# Fitting a nanobody to a plasminogen kringle domain

The site on this plasminogen kringle domain, from Notamacropus eugenii, posed a mixed chemical problem. Its loops carried both acidic and basic side chains beside aromatic rings, so a binder had to make up for the water it displaced from charged groups while also covering nonpolar surface.

Target sequence: ECYEGKGENYRGTTSTTISGKKCQAWSSMTPHQHKKTPDNFPNADLIRNYCRNPDGDKSPWCYTMDPTVRWEFCNLEKC

Starting nanobody (VHH): EVQLVESGGGVVQPGGSLRLSCAASGFTFSDYEMSWVRQAPGKGPEWVSSITRNGNVTLYADSVKGRFTISRDNSKNTLYLQMNSLRPEDTALYYCARDSPHGGPGDYDVSSQGTLVTVSS

Modelled complex:
């Protein structure tokens, strides 16, 4: 799996970060509270815990299930 | 030096309007999401509205939806809040803030000092 550009249109199912952490679901507020929810970003395909780029960062990212690490870029390469 | 400087506060009657501006300097404005926050007397800070880097997504607290409009002009490094149909409960110190990247609610890394908005007869 790979992404094009900044991955703003990435719609794959990768759910792990560059350090191997599992992504937090976008609709979940645990362990990290946040505002990047499917309701707030309906066009960003924030499904389950899949890596996405809803806010125009450099590449797909997610909040992590590690309560000590809020977010990371995902384990994906640019095409 | 990173700075946010707001203006446009004042006294207005209920039902009136005000437009707040926030001038940004010392950083690449278009790289950051921005927010408006208010603090009423005797209360803690209350998030009002946020806007994405390019302005394509705007978010509002339920208490202001339909009345307030956040916008930005990246060519002028300026953030705006148009406040319509003002109510006495909107009385507060309003400040603009630069959001921490992917931060939590209330997670801002730079804030302005604030401008007072008073809504009273």
């Amino acid at each position: 799996e790979c992404y094009e550009g900044k991955g703003e249109n990435y719609r794959g199912t990768t759910s792990t970060t560059i350090s191997g952490k599992k992504c937090q679901a976008w609709s979940s507020m645990t362990p990290h509270q946040h505002k990047k929810t499917p309701d707030n970003f309906p066009n960003a395909d924030l499904i389950r815990n899949y890596c996405r780029n809803p806010d125009g960062d450099k590449s797909p990212w997610c909040y992590t299930m590690d309560p000590t690490v809020r977010w990371e870029f995902c384990n994906l390469e640019k095409c | 030096e990173v700075q946010l400087v707001e203006s446009g506060g004042g006294v207005v009657q209920p039902g009136g309007s005000l437009r707040l501006s926030c001038a940004a300097s010392g950083f690449t404005f278009s790289d950051y999401e921005m927010s408006w926050v208010r603090q009423a007397p005797g209360k803690g800070p209350e998030w009002v509205s946020s806007i994405t880097r390019n302005g394509n997504v705007t978010l509002y607290a339920d208490s202001v939806k339909g009345r307030f409009t956040i916008s930005r002009d990246n060519s002028k490094n300026t953030l705006y809040l148009q406040m319509n149909s003002l109510r006495p409960e909107d009385t507060a110190l309003y400040y603009c803030a630069r959001d921490s990247p992917h931060g939590g609610p209330g997670d801002y890394d730079v804030s302005s000092q604030g401008t007072l908005v008073t809504v009273s007869s």

All structures and outcomes here were computed predictions, untested by experiment. Numbering is sequential along each chain and follows no antibody scheme.

In the starting binder, His102 lay against the target's Trp61, Tyr63 and Trp71 and hydrogen-bonded to its Asp55 and Asp57. Binder Glu33, Arg53 and Asp99 formed salt bridges with target Lys36, Asp55 and Lys35, respectively, while binder Thr52 and Val57 rested on target Phe41.

## Mutant 1

Changing Gly104 to Tyr was predicted to render the binder slightly less potent. The glycine had grazed target Gln33 and Arg70. The tyrosine settled against Arg70, but binder His102 lost its packing and backbone hydrogen bond with target Tyr63, which may have outweighed the gain. The starting design remained the running best.

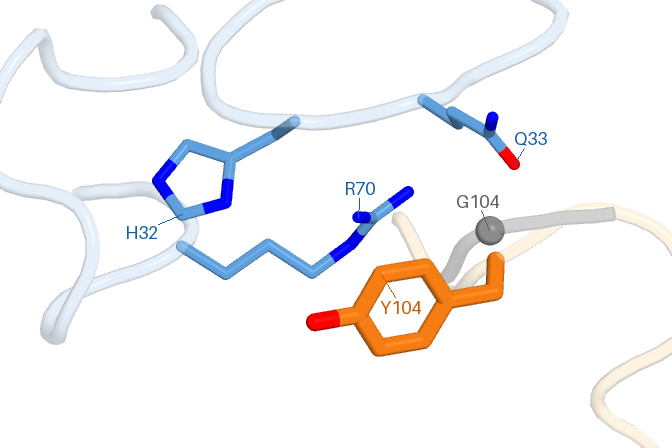
Gly104 to Tyr, with the old residue gray, the new one orange, and target His32, Gln33 and Arg70 blue. In every panel, a dashed line is a polar contact in that particular model; the text goes by what most predictions agree on, which may be fewer bonds.

## Mutant 2

The variant combining Arg53 to Leu, Ser100 to Arg, His102 to Lys and Gly103 to Ala was predicted to bind better, and became the running best. Lys102 kept the three aromatic contacts and formed salt bridges with target Asp55 and Asp57, chemistry suited to a hydrocarbon chain ending in a positive charge.

Leu53 gave up arginine's salt bridge but packed against both aspartates, with a hydrogen bond between its backbone and that of target Asp55. Arg100, like the serine, found no lasting partner, and Ala103 lost glycine's backbone hydrogen bond to target Arg70. Elsewhere, binder Asn54 gained a hydrogen bond to target Glu8. This comparison alone could not divide the credit among the changes.

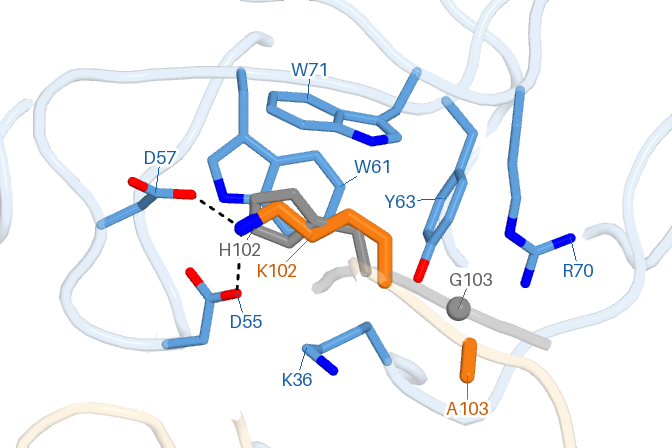
His102 to Lys and Gly103 to Ala, with target Asp55, Asp57, Trp61, Tyr63, Arg70 and Trp71.

## Mutant 3

Once Leu53 to Gly was in the sequence, predicted affinity was lower, and leucine stayed. Glycine lost the packing on target Asp55 and Asp57 and the backbone hydrogen bond, while binder Asn54 let go of target Glu8. A side chain here probably both covered the target and steadied the binder's loop.

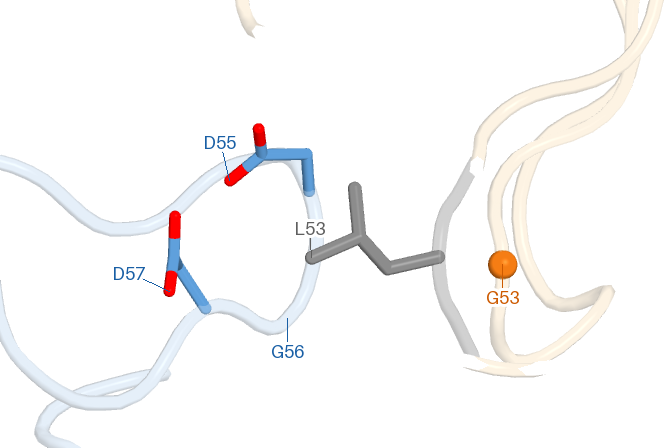
Leu53 to Gly, beside target Asp55, Gly56 and Asp57.

## Mutant 4

For the binder carrying Lys102 to His, modelled association was disfavored relative to the running best. Histidine kept the aromatic contacts but offered hydrogen bonds in place of salt bridges to target Asp55 and Asp57. Since histidine is mostly uncharged at neutral pH, this isolated reversal suggested that lysine's charge mattered. Lysine was retained.

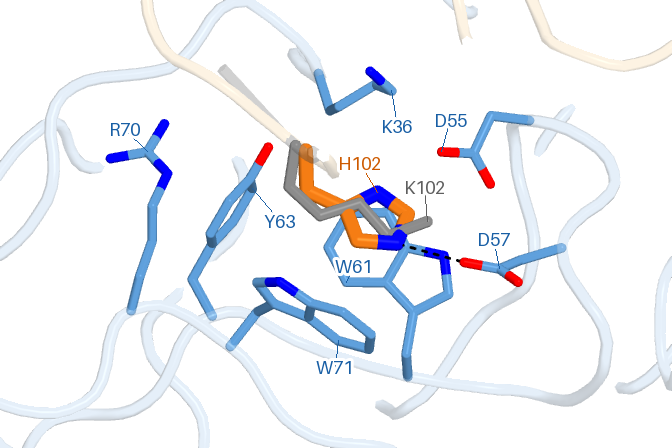
Lys102 to His, among target Asp55, Asp57, Trp61, Tyr63 and Trp71.

## Mutant 5

Lys102 to Gln rendered the binder far less potent in the prediction and was dropped. No reliable bound arrangement emerged, so new contacts could not be read. Neutral glutamine presumably could not replace the salt bridges to the target's aspartates.

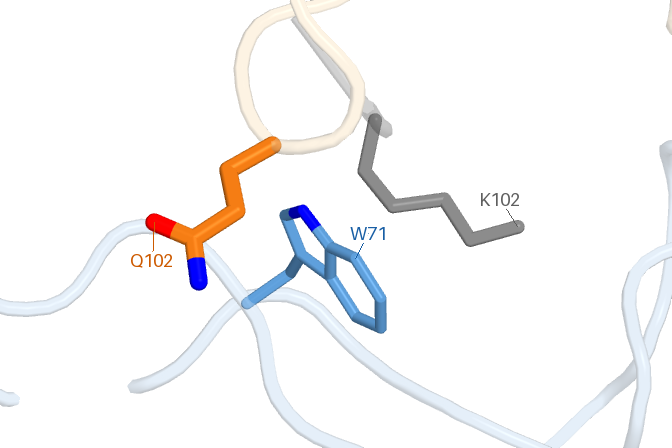
Lys102 to Gln near target Trp71, with the old binder laid onto the new pose.

## Mutant 6

The variant with Thr52 to Phe, Asn54 to Gln, Asn56 to His and Gly104 to Leu was predicted to bind far worse and was set aside. Its placement on the target was uncertain. Previously, binder Thr52 had touched target Phe41 and Asp55, and the two asparagines had hydrogen-bonded to target Glu8 and the backbone of target Pro54. Larger residues may have crowded this patch, but no single change could be blamed.

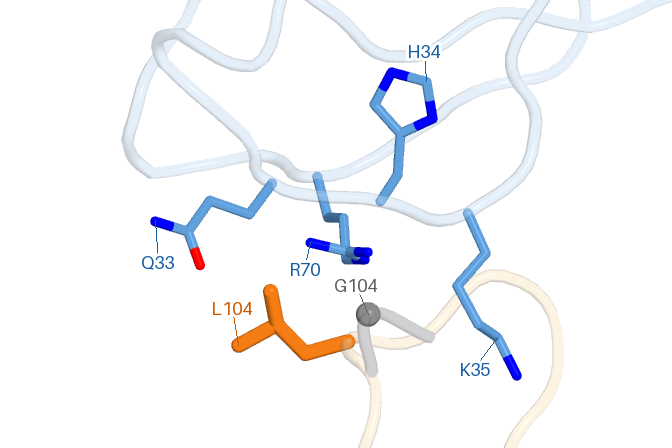
Gly104 to Leu, with target Gln33, His34, Lys35 and Arg70.

## Mutant 7

With Ser50 to Gln in place, computed affinity was slightly lower, so serine stayed. Its glancing contact with target Lys35 disappeared, and glutamine found no steady replacement. Binder Asp99 also lost its salt bridge to that lysine, possibly explaining the small cost.

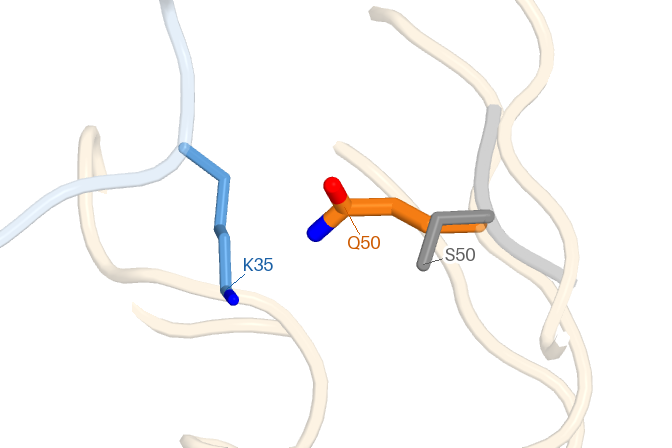
Ser50 to Gln, shown with target Lys35.

## Mutant 8

For the binder carrying Gly104 to Phe, predicted association was favored over the running best, and the change was carried forward. Where glycine had only brushed the surface, the ring lay across target Gln33, His34 and Lys35. This packing apparently outweighed the loss of binder Asp99's salt bridge to target Lys35. The similar tyrosine had leaned on target Arg70 instead, but in a different binder sequence, so its hydroxyl was not necessarily responsible.

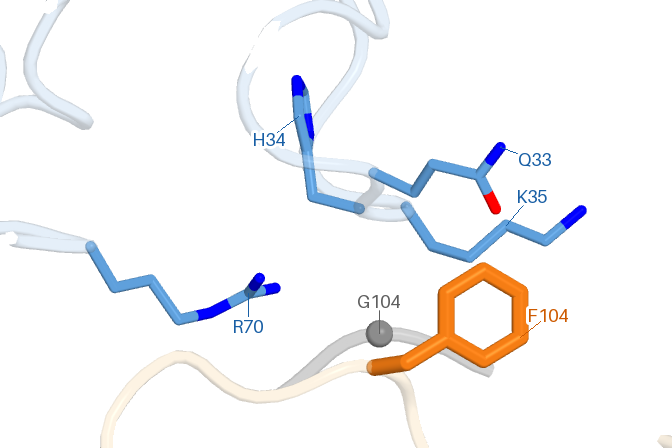
Gly104 to Phe, with target Gln33, His34, Lys35 and Arg70.

## Mutant 9

Together, Asp31 to Lys, Leu53 to Tyr, Lys102 to Phe and Ala103 to Val were predicted to render the binder far less potent, and none was kept. The complex could not be modelled reliably. The changes removed the charges that had paired binder Asp31 with target Lys58, and binder Lys102 with the target's aspartates. Those losses or the added bulk could have contributed.

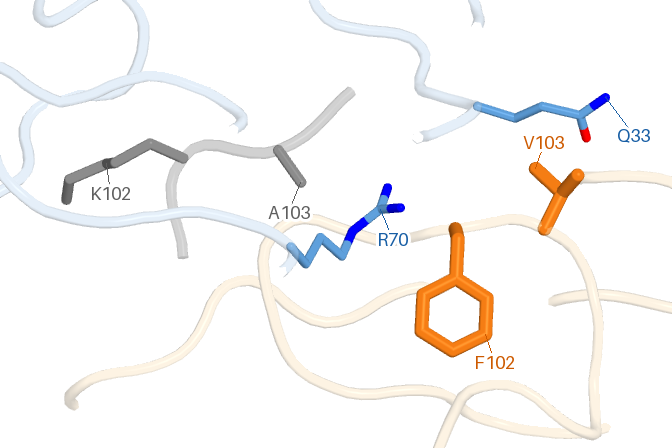
Lys102 to Phe and Ala103 to Val near target Gln33 and Arg70, with the old binder laid onto the new pose.

## Mutant 10

The Phe104 to Leu variant was predicted to bind worse, and phenylalanine stayed. Leucine still touched target Gln33 and His34 but no longer Lys35, suggesting that the smaller, branched side chain covered this loop less well than the ring.

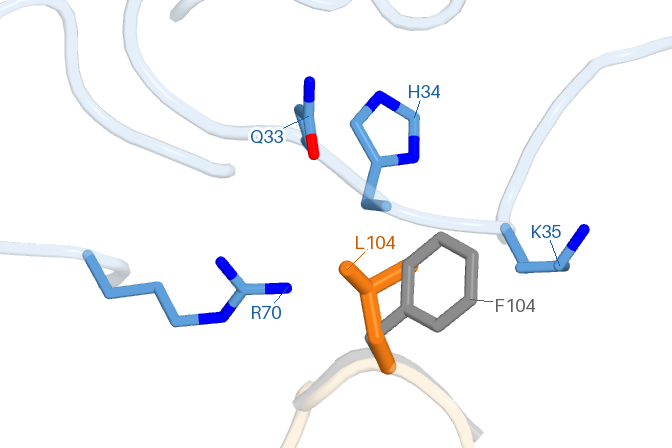
Phe104 to Leu, with target Gln33, His34, Lys35 and Arg70.

## Mutant 11

Once Thr52 to Ile, Pro101 to Ser, Lys102 to His and Ala103 to Gly were introduced, expected affinity was far lower, and the running best stood. Ile52 and Gly103 made much the same contacts as their predecessors, while Ser101 added hydrogen bonds to target Asp57 and Trp71. However, the salt bridges from binder position 102 vanished, as did the packing of binder Leu53 on the target's aspartates and of binder Phe104 on target Lys35. Extra hydrogen bonds apparently could not repay these combined losses.

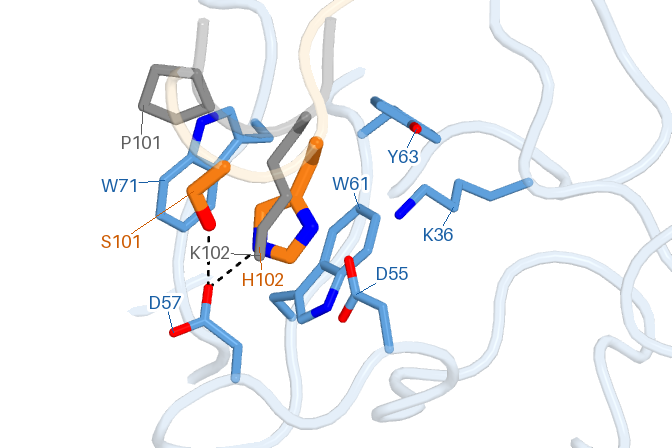
Lys102 to His and Pro101 to Ser, with target Asp55, Asp57, Trp61, Tyr63 and Trp71.

## Mutant 12

For the binder carrying Thr52 to Tyr, Asn54 to His, Val57 to Ile and Lys102 to Asp, computed association was strongly disfavored, and the set was discarded. No dependable pose was found. A carboxylate at binder position 102 would probably repel target Asp55 and Asp57, though the changes facing target Phe41 and Glu8 may also have hurt.

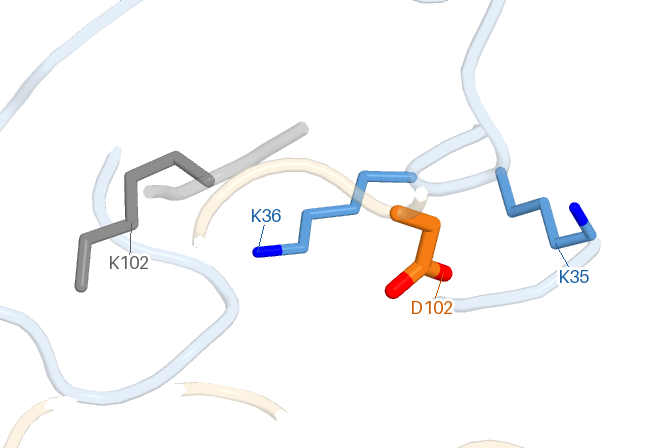
Lys102 to Asp near target Lys35 and Lys36, with the old binder laid onto the new pose.

## Mutant 13

Val57 to Glu was predicted to render the binder slightly more potent and joined the running best. Glutamate rested on target Phe41 as valine had, and binder Leu59 now reached that ring too. The added packing may have helped, but the contacts showed no role for the new charge.

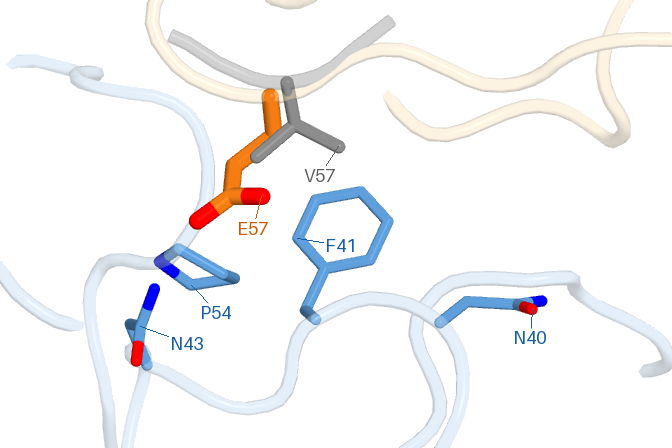
Val57 to Glu, with target Asn40, Phe41, Asn43 and Pro54.

## Mutant 14

The Lys102 to His variant of this running best was predicted to bind worse, so lysine remained. Hydrogen bonds again replaced the salt bridges to target Asp55 and Asp57, and this time the residue also lost contact with target Tyr63. The repeat strengthened the case for a positive charge here.

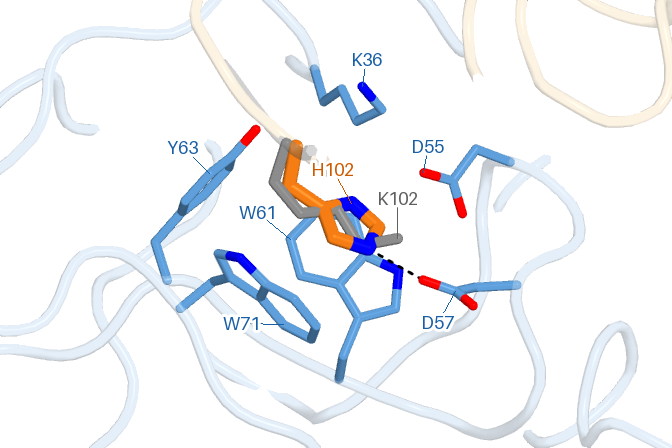
Lys102 to His, among target Asp55, Asp57, Trp61, Tyr63 and Trp71.

## Mutant 15

With Phe104 to Asp in the sequence, modelled affinity was far lower, and the change was dropped. Aspartate lost contact with target Gln33, although it gained a salt bridge to target Arg70 and a hydrogen bond to the backbone of target Lys35. These probably failed to offset losing the ring and stripping water from a carboxylate.

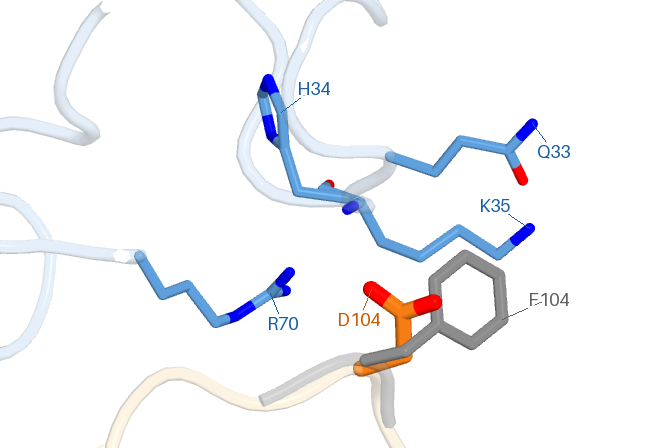
Phe104 to Asp, with target Gln33, His34, Lys35 and Arg70.

## Mutant 16

For the binder carrying Glu57 to Val, Lys102 to His, Ala103 to Gly and Pro105 to Phe, predicted association was disfavored relative to the running best, which was kept. Val57 still met target Phe41, Gly103 made only faint contacts, and Phe105 touched target Lys35 as proline had. His102 lacked lysine's salt bridges, binder Leu59 left target Phe41, and binder Phe104 left target Lys35. The result fitted the earlier histidine mutants but could not isolate the effect of Phe105.

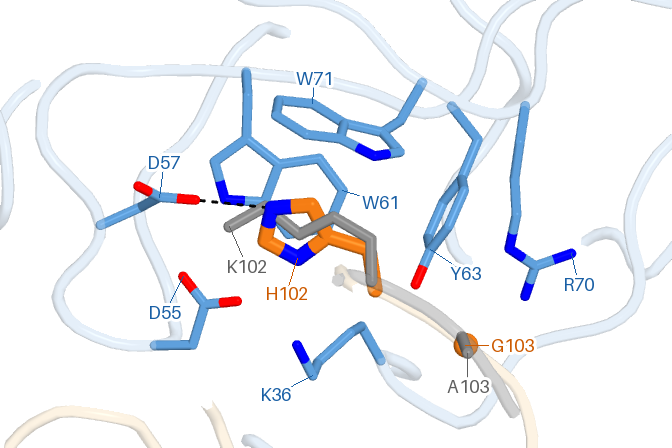
Lys102 to His and Ala103 to Gly, with target Lys36, Asp55, Asp57, Trp61, Tyr63, Arg70 and Trp71.

## The resulting design and the target's preferences

The best design overall was mutant 13, predicted to bind far better than the start. It carried Arg53 to Leu, Val57 to Glu, Ser100 to Arg, His102 to Lys, Gly103 to Ala and Gly104 to Phe, and its interface was modelled with confidence.

Final sequence: EVQLVESGGGVVQPGGSLRLSCAASGFTFSDYEMSWVRQAPGKGPEWVSSITLNGNETLYADSVKGRFTISRDNSKNTLYLQMNSLRPEDTALYYCARDRPKAFPGDYDVSSQGTLVTVSS

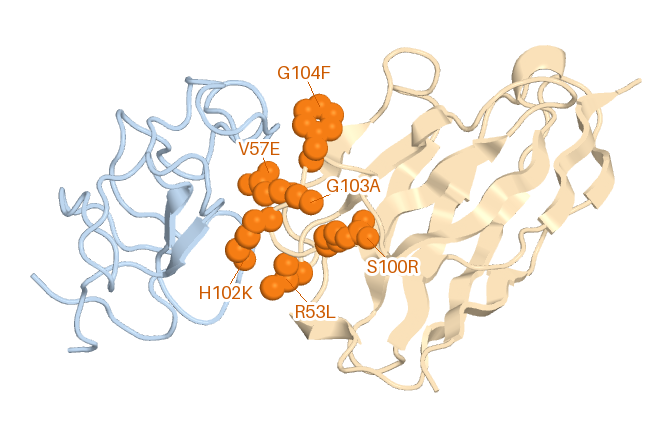
The final complex, with the target pale blue, the binder pale orange, and side chains that differ from the start as orange spheres.

The predictions most consistently favored lysine at binder position 102, pairing with target Asp55 and Asp57 while lying against target Trp61, Tyr63 and Trp71. They also favored phenylalanine at 104, spanning target Gln33 through Lys35, and leucine over glycine at 53, against the aspartates. Binder Thr52, Glu57 and Leu59 covered target Phe41, with only a slight preference for glutamate over valine at 57. Binder Arg100 and Ala103 were never tested alone.

The predictions argued against neutral or acidic replacements for binder Lys102, leucine or aspartate in place of Phe104 and, mildly, glutamine at 50. Bulkier residues at 52 and 54 were suspect, though tried only in combination. Overall, they favored preserving the central charge pairing and the packing around it over trading either for more hydrogen bonds.